Mutating a minibinder against a CatB-related O-acetyltransferase

An aspartate on a strand of the target, a CatB-related O-acetyltransferase from Gammaproteobacteria, is the most distinctive residue of this site: side chains from separate helices of an 87-residue minibinder converge on it. The structures and binding effects described here are all computed, and only experiments could confirm them.

Target sequence: MALIRTDCHPRAKCYENVSIIDSNIGCSSIGDNSNLVNMTIDDNVKIDRNNYLYHSSIGVYSYTGRNTTILHTQVGSFCSISWNVSIGGANHDYSRIAQHSFLYDDTSKIRHCSSGVEYDRFSDQLSIGSDVWIACGVVITRGVTIGDGAVVGANAVVTKDVPPYAIVAGNPAKVIKYRFSPEIIDILLTIKWWNWPIEKIKKNYELLSQQPSIDQLNKFIEGK

Starting binder: MVKKLFRGLSKRDRSIAYNFFSNASRRFGDLIEDPEAKEIMDRIMKKKEKDISPEDYNNLYEIFSKMPEAREFLKRLERMPFLRKRL

The predicted pose of the binder on its target:
């Protein structure tokens, strides 16, 4: 049985046992057993089964694989996020004598006062650009920016910013190469094809499907 | 005429507004023709979520409401109960 307490696009598909609360859902699909709270999901997004997505946004045409968790993260468009990915877990203030969550909420019934300590567990901002590929088993900690066009290799643990179009791997993740030359990257970051109207993307499918060259991209810019 | 669409929002509704305008800024920000509006948007979106004021959200709303490219996207926010009641 689905529990949906939110405004959804009429053609959105919510599969079995989906829970969606306090969210803005575009024309998208939400797979079995997924739990969404305070989400903004844009059109043509596909969320696979058993996802836990909280206080985040996901841009057009991005998708997730199964068993993925995304907390307090802004995700761009055309992202390929695989299964078993963990993004943006809550911080604990380890500078205090106790670091248990009873400092932040009263569910454990330990504190005798009406308010917990002031600590913003999500203050470190986390964002993921567009056209990003996040392979399976990746962990991304808070306080990083994953640049447009980046690739995060399987089982990587990302603790620092990933530059646009960088390919990172390992634990901790490090840049192992870039997808393209700096000149091509600069052009692609200017063009930002992921922001084009969908009809322009469809019209330029052949361009987007090819390996880039500076001559090809310049010809496109000048009048194609 | 001053609209106060985002004053007094619950934590839940502020979260929705934040996520919505973060996405809008990413999708449509480069299409803003007015350099002053672009600068205002950029300054607001560099702030932490907790530091974005109701006036900031109203400015973002006004900026995107003038853009034909963002009209269908903005209608999604306008249908949210907290905003629909104030329109």
């Amino acid at each position: 049985m689905a529990l949906i307490r939110t405004d959804c696009h009429p053609r959105a598909k919510c599969y079995e046992n989906v829970s969606i609360i306090d969210s803005n859902i575009g024309c998208s699909s939400i797979g079995d057993n997924s739990n969404l709270v305070n989400m903004t999901i844009d059109d043509n997004v596909k969320i696979d089964r058993n996802n836990y997505l909280y206080h985040s946004s996901i841009g057009v045409y991005s998708y997730t694989g199964r068993n993925t968790t995304i907390l307090h993260t802004q995700v761009g468009s055309f992202c390929s996020i695989s299964w078993n990915v963990s993004i943006g877990g809550a911080n604990h203030d380890y500078s205090r004598i106790a670091q248990h969550s009873f400092l932040y909420d009263d569910t454990s019934k330990i504190r005798h006062c009406s308010s917990g300590v002031e600590y913003d567990r999500f203050s470190d901002q986390l964002s993921i650009g567009s056209d990003v590929w996040i392979a399976c088993g990746v962990v991304i900690t808070r306080g990083v920016t994953i640049g447009d066009g980046a690739v995060v290799g399987a089982n990587a643990v990302v603790t620092k910013d990933v530059p646009p179009y960088a390919i990172v791997a390992g634990n901790p993740a490090k840049v192992i190469k870039y997808r393209f030359s700096p000149e091509i990257i600069d052009i692609l970051l200017t063009i930002k094809w992921w922001n084009w109207p969908i009809e322009k993307i469809k019209k330029n499918y052949e361009l987007l499907s090819q390996q880039p060259s500076i001559d090809q991209l310049n010809k496109f810019i000048e009048g194609k | 005429m001053v609209k106060k669409l985002f004053r007094g929002l619950s934590k839940r509704d502020r979260s929705i507004a934040y996520n919505f305008f973060s996405n809008a800024s990413r999708r449509f920000g480069d299409l803003i023709e007015d350099p002053e509006a672009k600068e205002i948007m950029d300054r607001i979106m560099k702030k932490k979520e907790k530091d974005i004021s109701p006036e900031d959200y109203n400015n973002l709303y006004e900026i995107f409401s003038k853009m034909p490219e963002a009209r269908e996207f903005l209608k999604r926010l306008e249908r949210m109960p907290f905003l629909r009641k104030r329109l």

That aspartate is target D42, and it meets N23 and R27 from the binder's helix 1 and F73 and R76 from helix 4. Helix 1 also reaches target D22, H55, Q74 and K192. Each trial makes one mutation in the incumbent, meaning the best design so far, and is judged against it.

Trial 1 is L31→Y, in helix 1, where the leucine has no lasting contact with the target. Computed binding is essentially unchanged, so the leucine stays. The tyrosine does form a hydrogen bond to the backbone of target N195, but such a bond may do little more than replace one made with water.

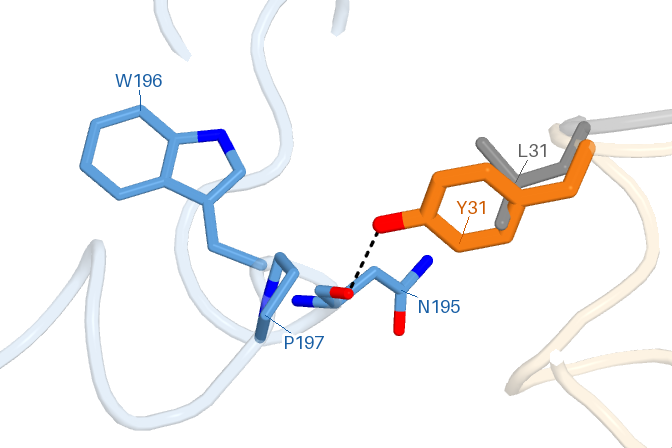
L31→Y near target N195, W196 and P197, with the old side chain in gray, the new one in orange and target residues in blue. Throughout, dashed lines are the polar contacts of just the one model drawn; the text counts only contacts that most of the models share.

Trial 2 is R76→W, in helix 4. The arginine lies against target N24, hydrogen-bonds to its side chain and to the backbone of N24 and I41, and forms a salt bridge with D42. The mutation is predicted to weaken binding greatly and is dropped. The variant cannot be placed reliably on the target. A rigid, uncharged indole probably cannot reproduce the polar network of a guanidinium group.

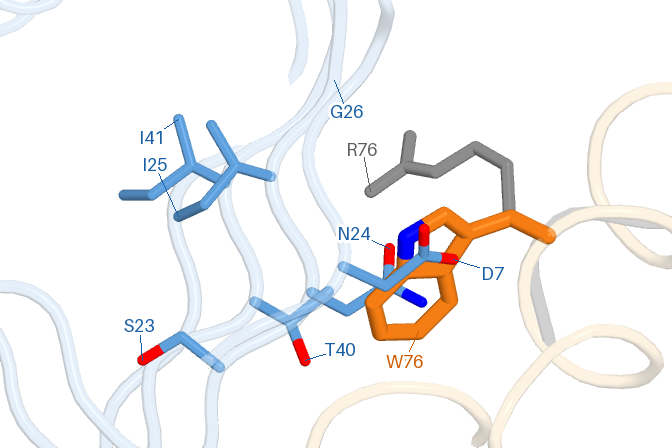
R76→W laid onto the incumbent's pose, with target residues including N24, T40 and I41.

Trial 3, R76→A, replaces the same arginine, with its links to target N24, I41 and D42. Computed binding goes down sharply, and R76 is retained. Again no dependable bound arrangement emerges. Since a small side chain fares as badly as a large one, loss of the arginine's interactions is a likelier explanation than crowding alone.

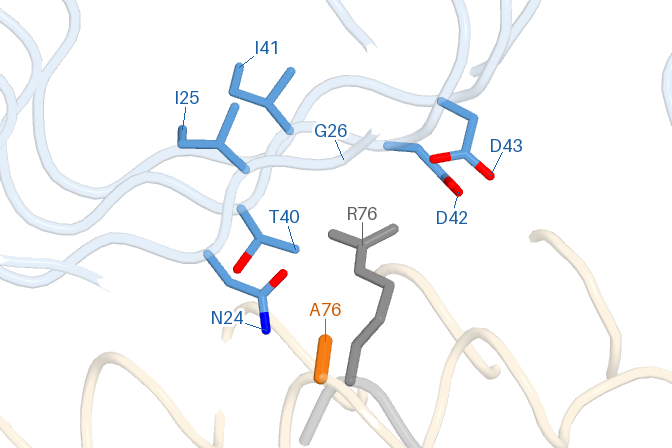
R76→A, with target residues including N24, I41 and D42.

Trial 4 makes M80→F in the loop after helix 4, where the methionine rests against target N24. This is predicted to impair binding, so the incumbent stands. The phenylalanine contacts target S23 as well as N24, but a stiff aromatic ring may suit this polar surface less well than a flexible chain.

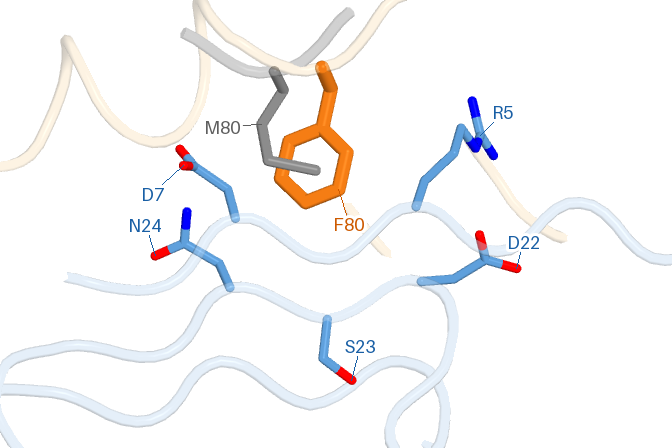
M80→F beside target R5, D7, D22, S23 and N24.

Trial 5 is S15→G, at a helix 1 serine that hydrogen-bonds to target H55. The mutation is predicted to strengthen binding, and this variant becomes the incumbent. Glycine only grazes target N38 and H55. Losing a hydrogen bond and putting glycine in a helix are both usually costly, so the contacts offer no direct explanation. Possibly the helix sits more comfortably against this part of the target without a side chain in between.

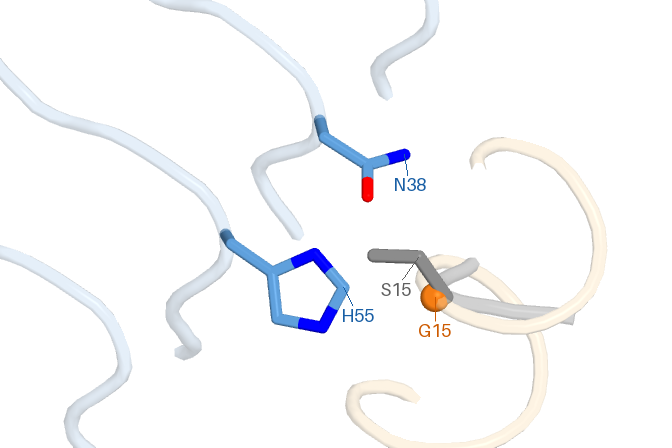
S15→G, shown with target N38 and H55.

Trial 6, K50→L, changes a binder loop lysine that is in marginal contact with target D120. Computed binding goes down steeply, and the lysine is kept. The variant has no well-defined position on the target. Leucine may forfeit a longer-range attraction to the aspartate or disturb the loop, but so faint a contact does not account for so large an effect.

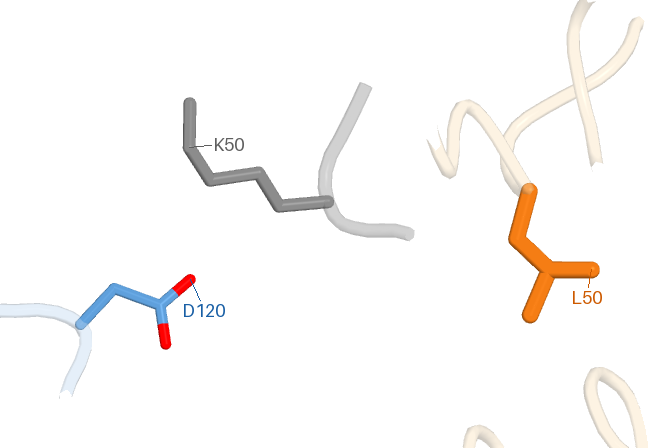
K50→L superimposed on the incumbent's pose, with target D120.

Trial 7 is N23→V, in helix 1, where the asparagine hydrogen-bonds to target D42. Computed binding goes up, and V23 joins G15 in the incumbent. Valine sits against target T40 and D42, and binder I16 gains a backbone hydrogen bond with target N38. Nonpolar contact with the threonine is plausibly worth more than the old hydrogen bond, particularly as D42 has binder arginines for partners.

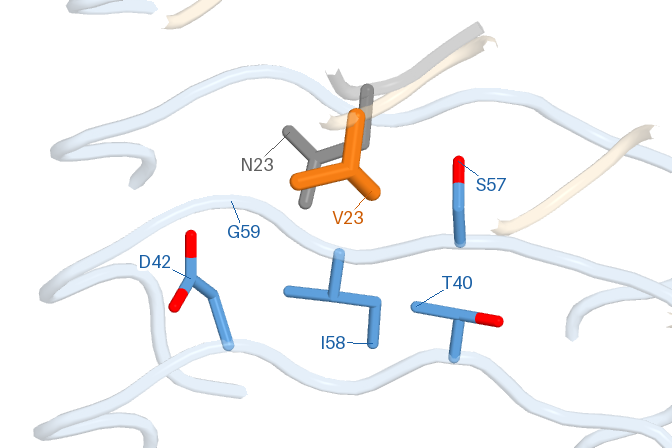
N23→V among target T40, D42, S57, I58 and G59.

Trial 8 tests M80→Q at the loop methionine, which in the incumbent lies against target D7 and N24. Glutamine is predicted to weaken binding and is not adopted. It only brushes target S23 and N24. Taken with the phenylalanine result, this suggests that the position benefits from a side chain that is both flexible and nonpolar.

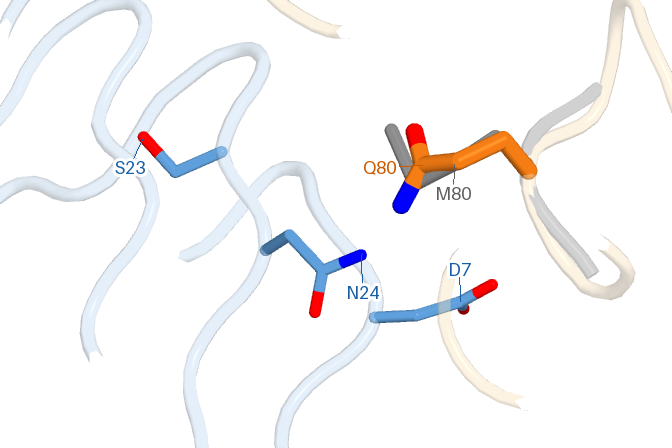
M80→Q next to target D7, S23 and N24.

Trial 9 is R7→K, in the binder's N-terminal loop, where the arginine makes no persistent target contact. Predicted binding holds level, and the incumbent is unchanged. The lysine does not engage the target either, and it preserves the charge.

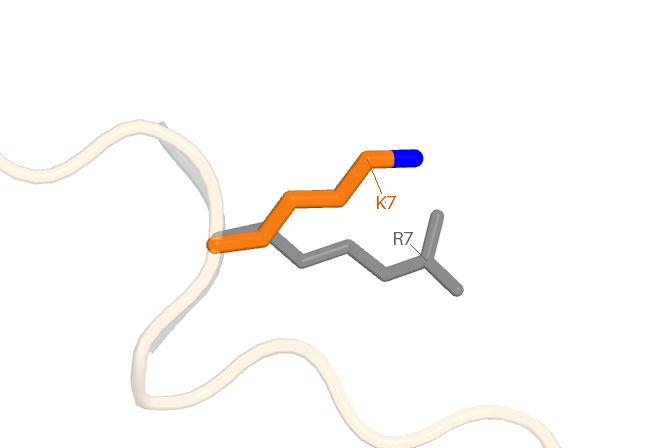
R7→K, with no target residue near enough to draw.

Trial 10 makes Y18→R in helix 1. The tyrosine leans on target Q74 and hydrogen-bonds to Q125. The swap is predicted to impair binding, so Y18 remains. Arginine hardly reaches either partner, although binder N19 picks up a hydrogen bond to the backbone of target S56 and a contact with S57. Those gains apparently do not make up for a flat ring that covers one glutamine while presenting a hydroxyl to the other.

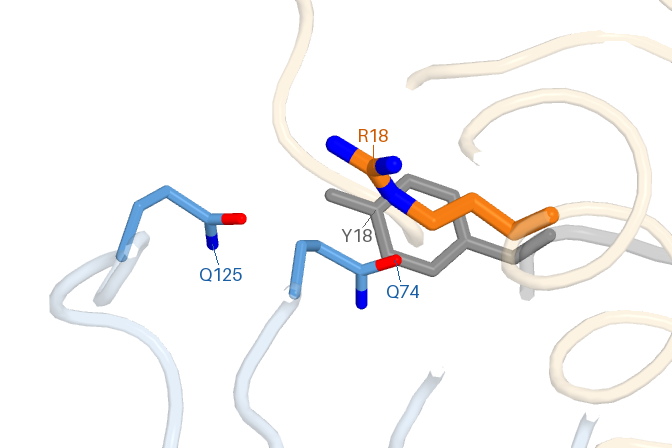
Y18→R, shown with target Q74 and Q125.

Trial 11 is V23→L, at the helix 1 valine that contacts target T40 and D42. Leucine is predicted to improve binding and is carried forward. It lies against target T40 and S57. Binder R12 now contacts target N38, and binder N19 gains the S56 backbone hydrogen bond and the S57 contact. Meanwhile binder I16 loses its bond to target N38, and binder R26 its contact with target G76. The longer side chain may fill the space between the threonine and serine better, and leucine also favors a helix more than valine does.

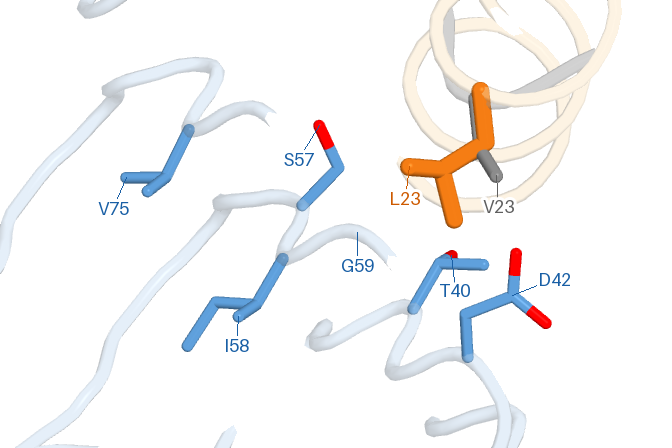
V23→L, with target residues including T40, D42 and S57.

Trial 12, G15→S, puts the starting serine back where glycine skims target N38 and H55. This is predicted to weaken binding severely, so the glycine stays. The serine also only skims those residues, without its original hydrogen bond. Binder E49 loses its close fit with target H55, and binder R79 and M80 lose theirs with target D7, while binder F73 gains contact with target D42. These scattered changes suggest that even a small side chain here shifts how the binder sits, which agrees with trial 5.

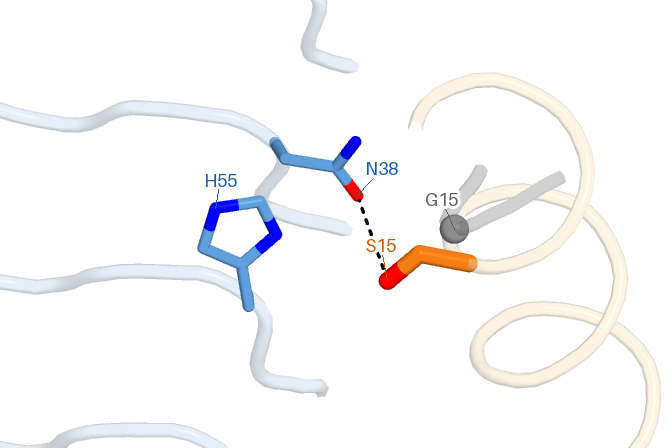
G15→S beside target N38 and H55.

Trial 13 is S22→T, at a helix 1 serine in light contact with target S57 and Q74. There is no appreciable change in computed binding, and the serine is kept. Threonine fits against target Q74 and binder N19 gains contact with target T40, but binder R79 no longer rests on target D7. The gains and the loss may simply cancel.

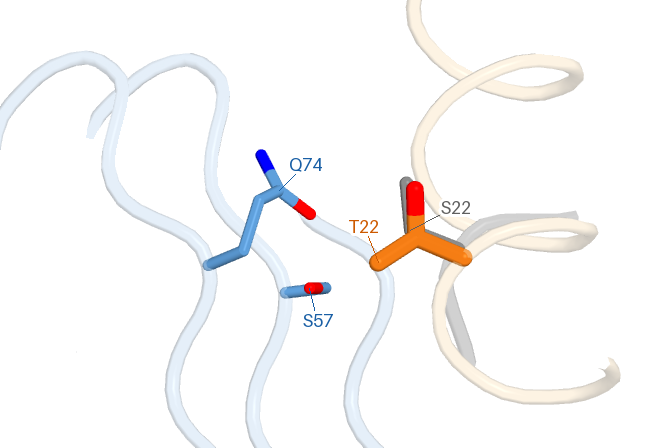
S22→T near target S57 and Q74.

Trial 14 makes K3→R in the N-terminal loop, at a lysine with no regular partner on the target. Computed binding stays about where it was, as does the incumbent. Arginine finds no partner either, so exchanging one positive residue for another here probably matters little.

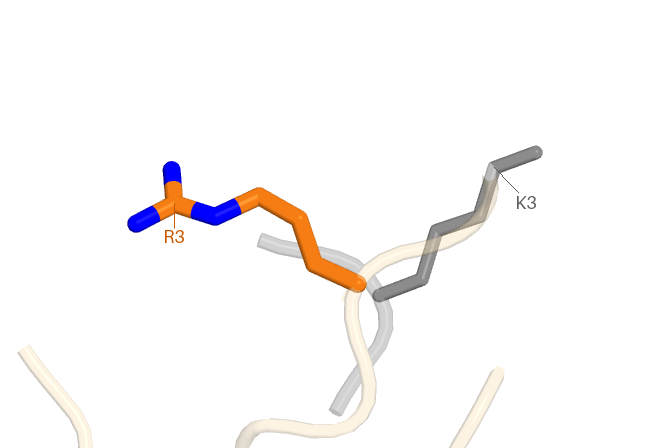
K3→R, with no target residue within drawing distance.

Trial 15 is V2→R, in the same loop, where the valine has no stable contact with the target. The mutation is predicted to be neutral and is left behind. The arginine also stays free of the target. Elsewhere binder F73 comes against target D42, with no evident benefit.

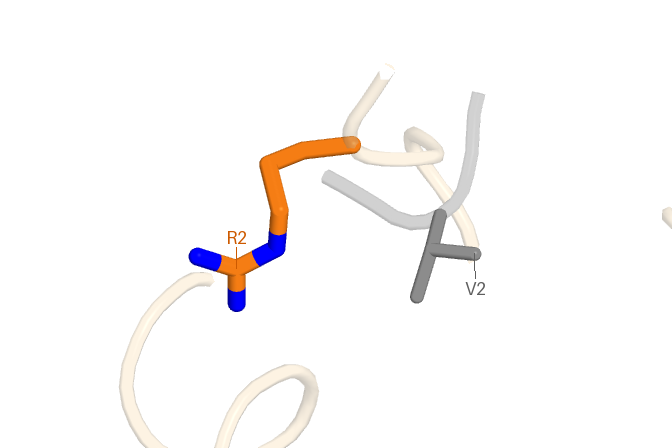
V2→R, with no target residue close enough to appear.

Trial 16, E62→D, shortens a helix 3 glutamate that makes no sustained target contact. Predicted binding is much the same, and E62 stays. The aspartate keeps the charge and likewise remains out of contact, which probably explains the indifference.

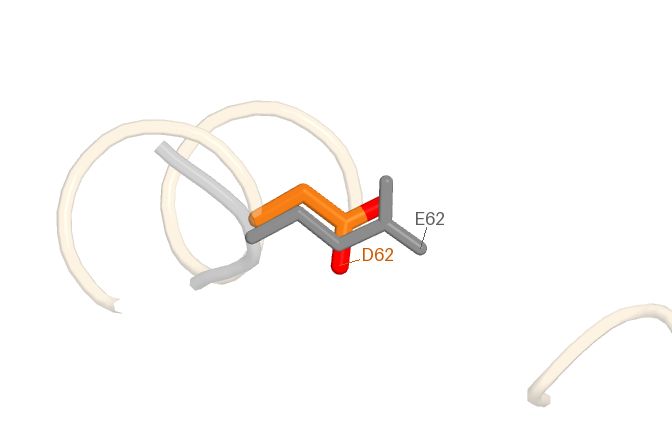
E62→D, with no target residue in range.

The best design overall is the incumbent from trial 11, carrying S15→G and N23→L, the latter reached by way of valine. It is predicted to bind far more strongly than the starting design, and its interface is modelled with confidence.

Final binder: MVKKLFRGLSKRDRGIAYNFFSLASRRFGDLIEDPEAKEIMDRIMKKKEKDISPEDYNNLYEIFSKMPEAREFLKRLERMPFLRKRL

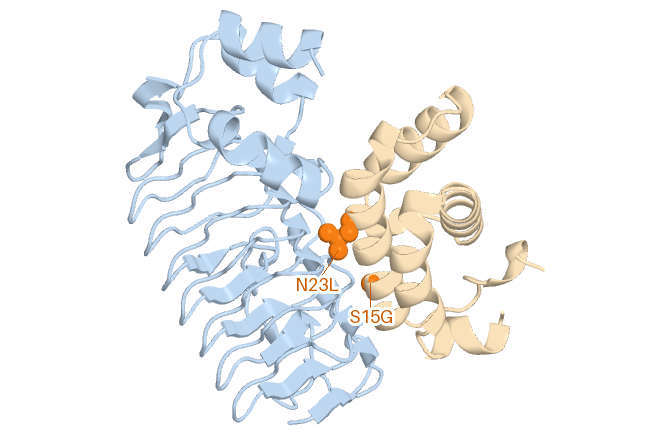
The whole final complex, with the target in pale blue, the binder in pale orange and side chains that differ from the start as orange spheres.

For this target, the predictions favor a helix lying close along the site, with glycine rather than serine at binder position 15 and a nonpolar side chain at 23 against target T40 and S57, leucine being the best of those tried. They also favor tyrosine at binder position 18 for target Q74 and Q125, arginine at 76 for target N24, I41 and D42, and a flexible, nonpolar methionine at 80 for target D7 and N24.

Around these positions, binder N19 hydrogen-bonds to target N38, S56 and Q74, and binder R12, D13, R27, D30 and R79 form salt bridges with target D22, R5, D42, K192 and D7 respectively, though no trial tests these residues. The predictions argue against replacing R76, restoring serine at 15, or putting arginine at 18, leucine at 50, or phenylalanine or glutamine at 80. The mutations tried at binder positions 2, 3, 7, 22, 31 and 62 make little computed difference, so the modelled gains lie in how helix 1 fits the target at positions 15 and 23.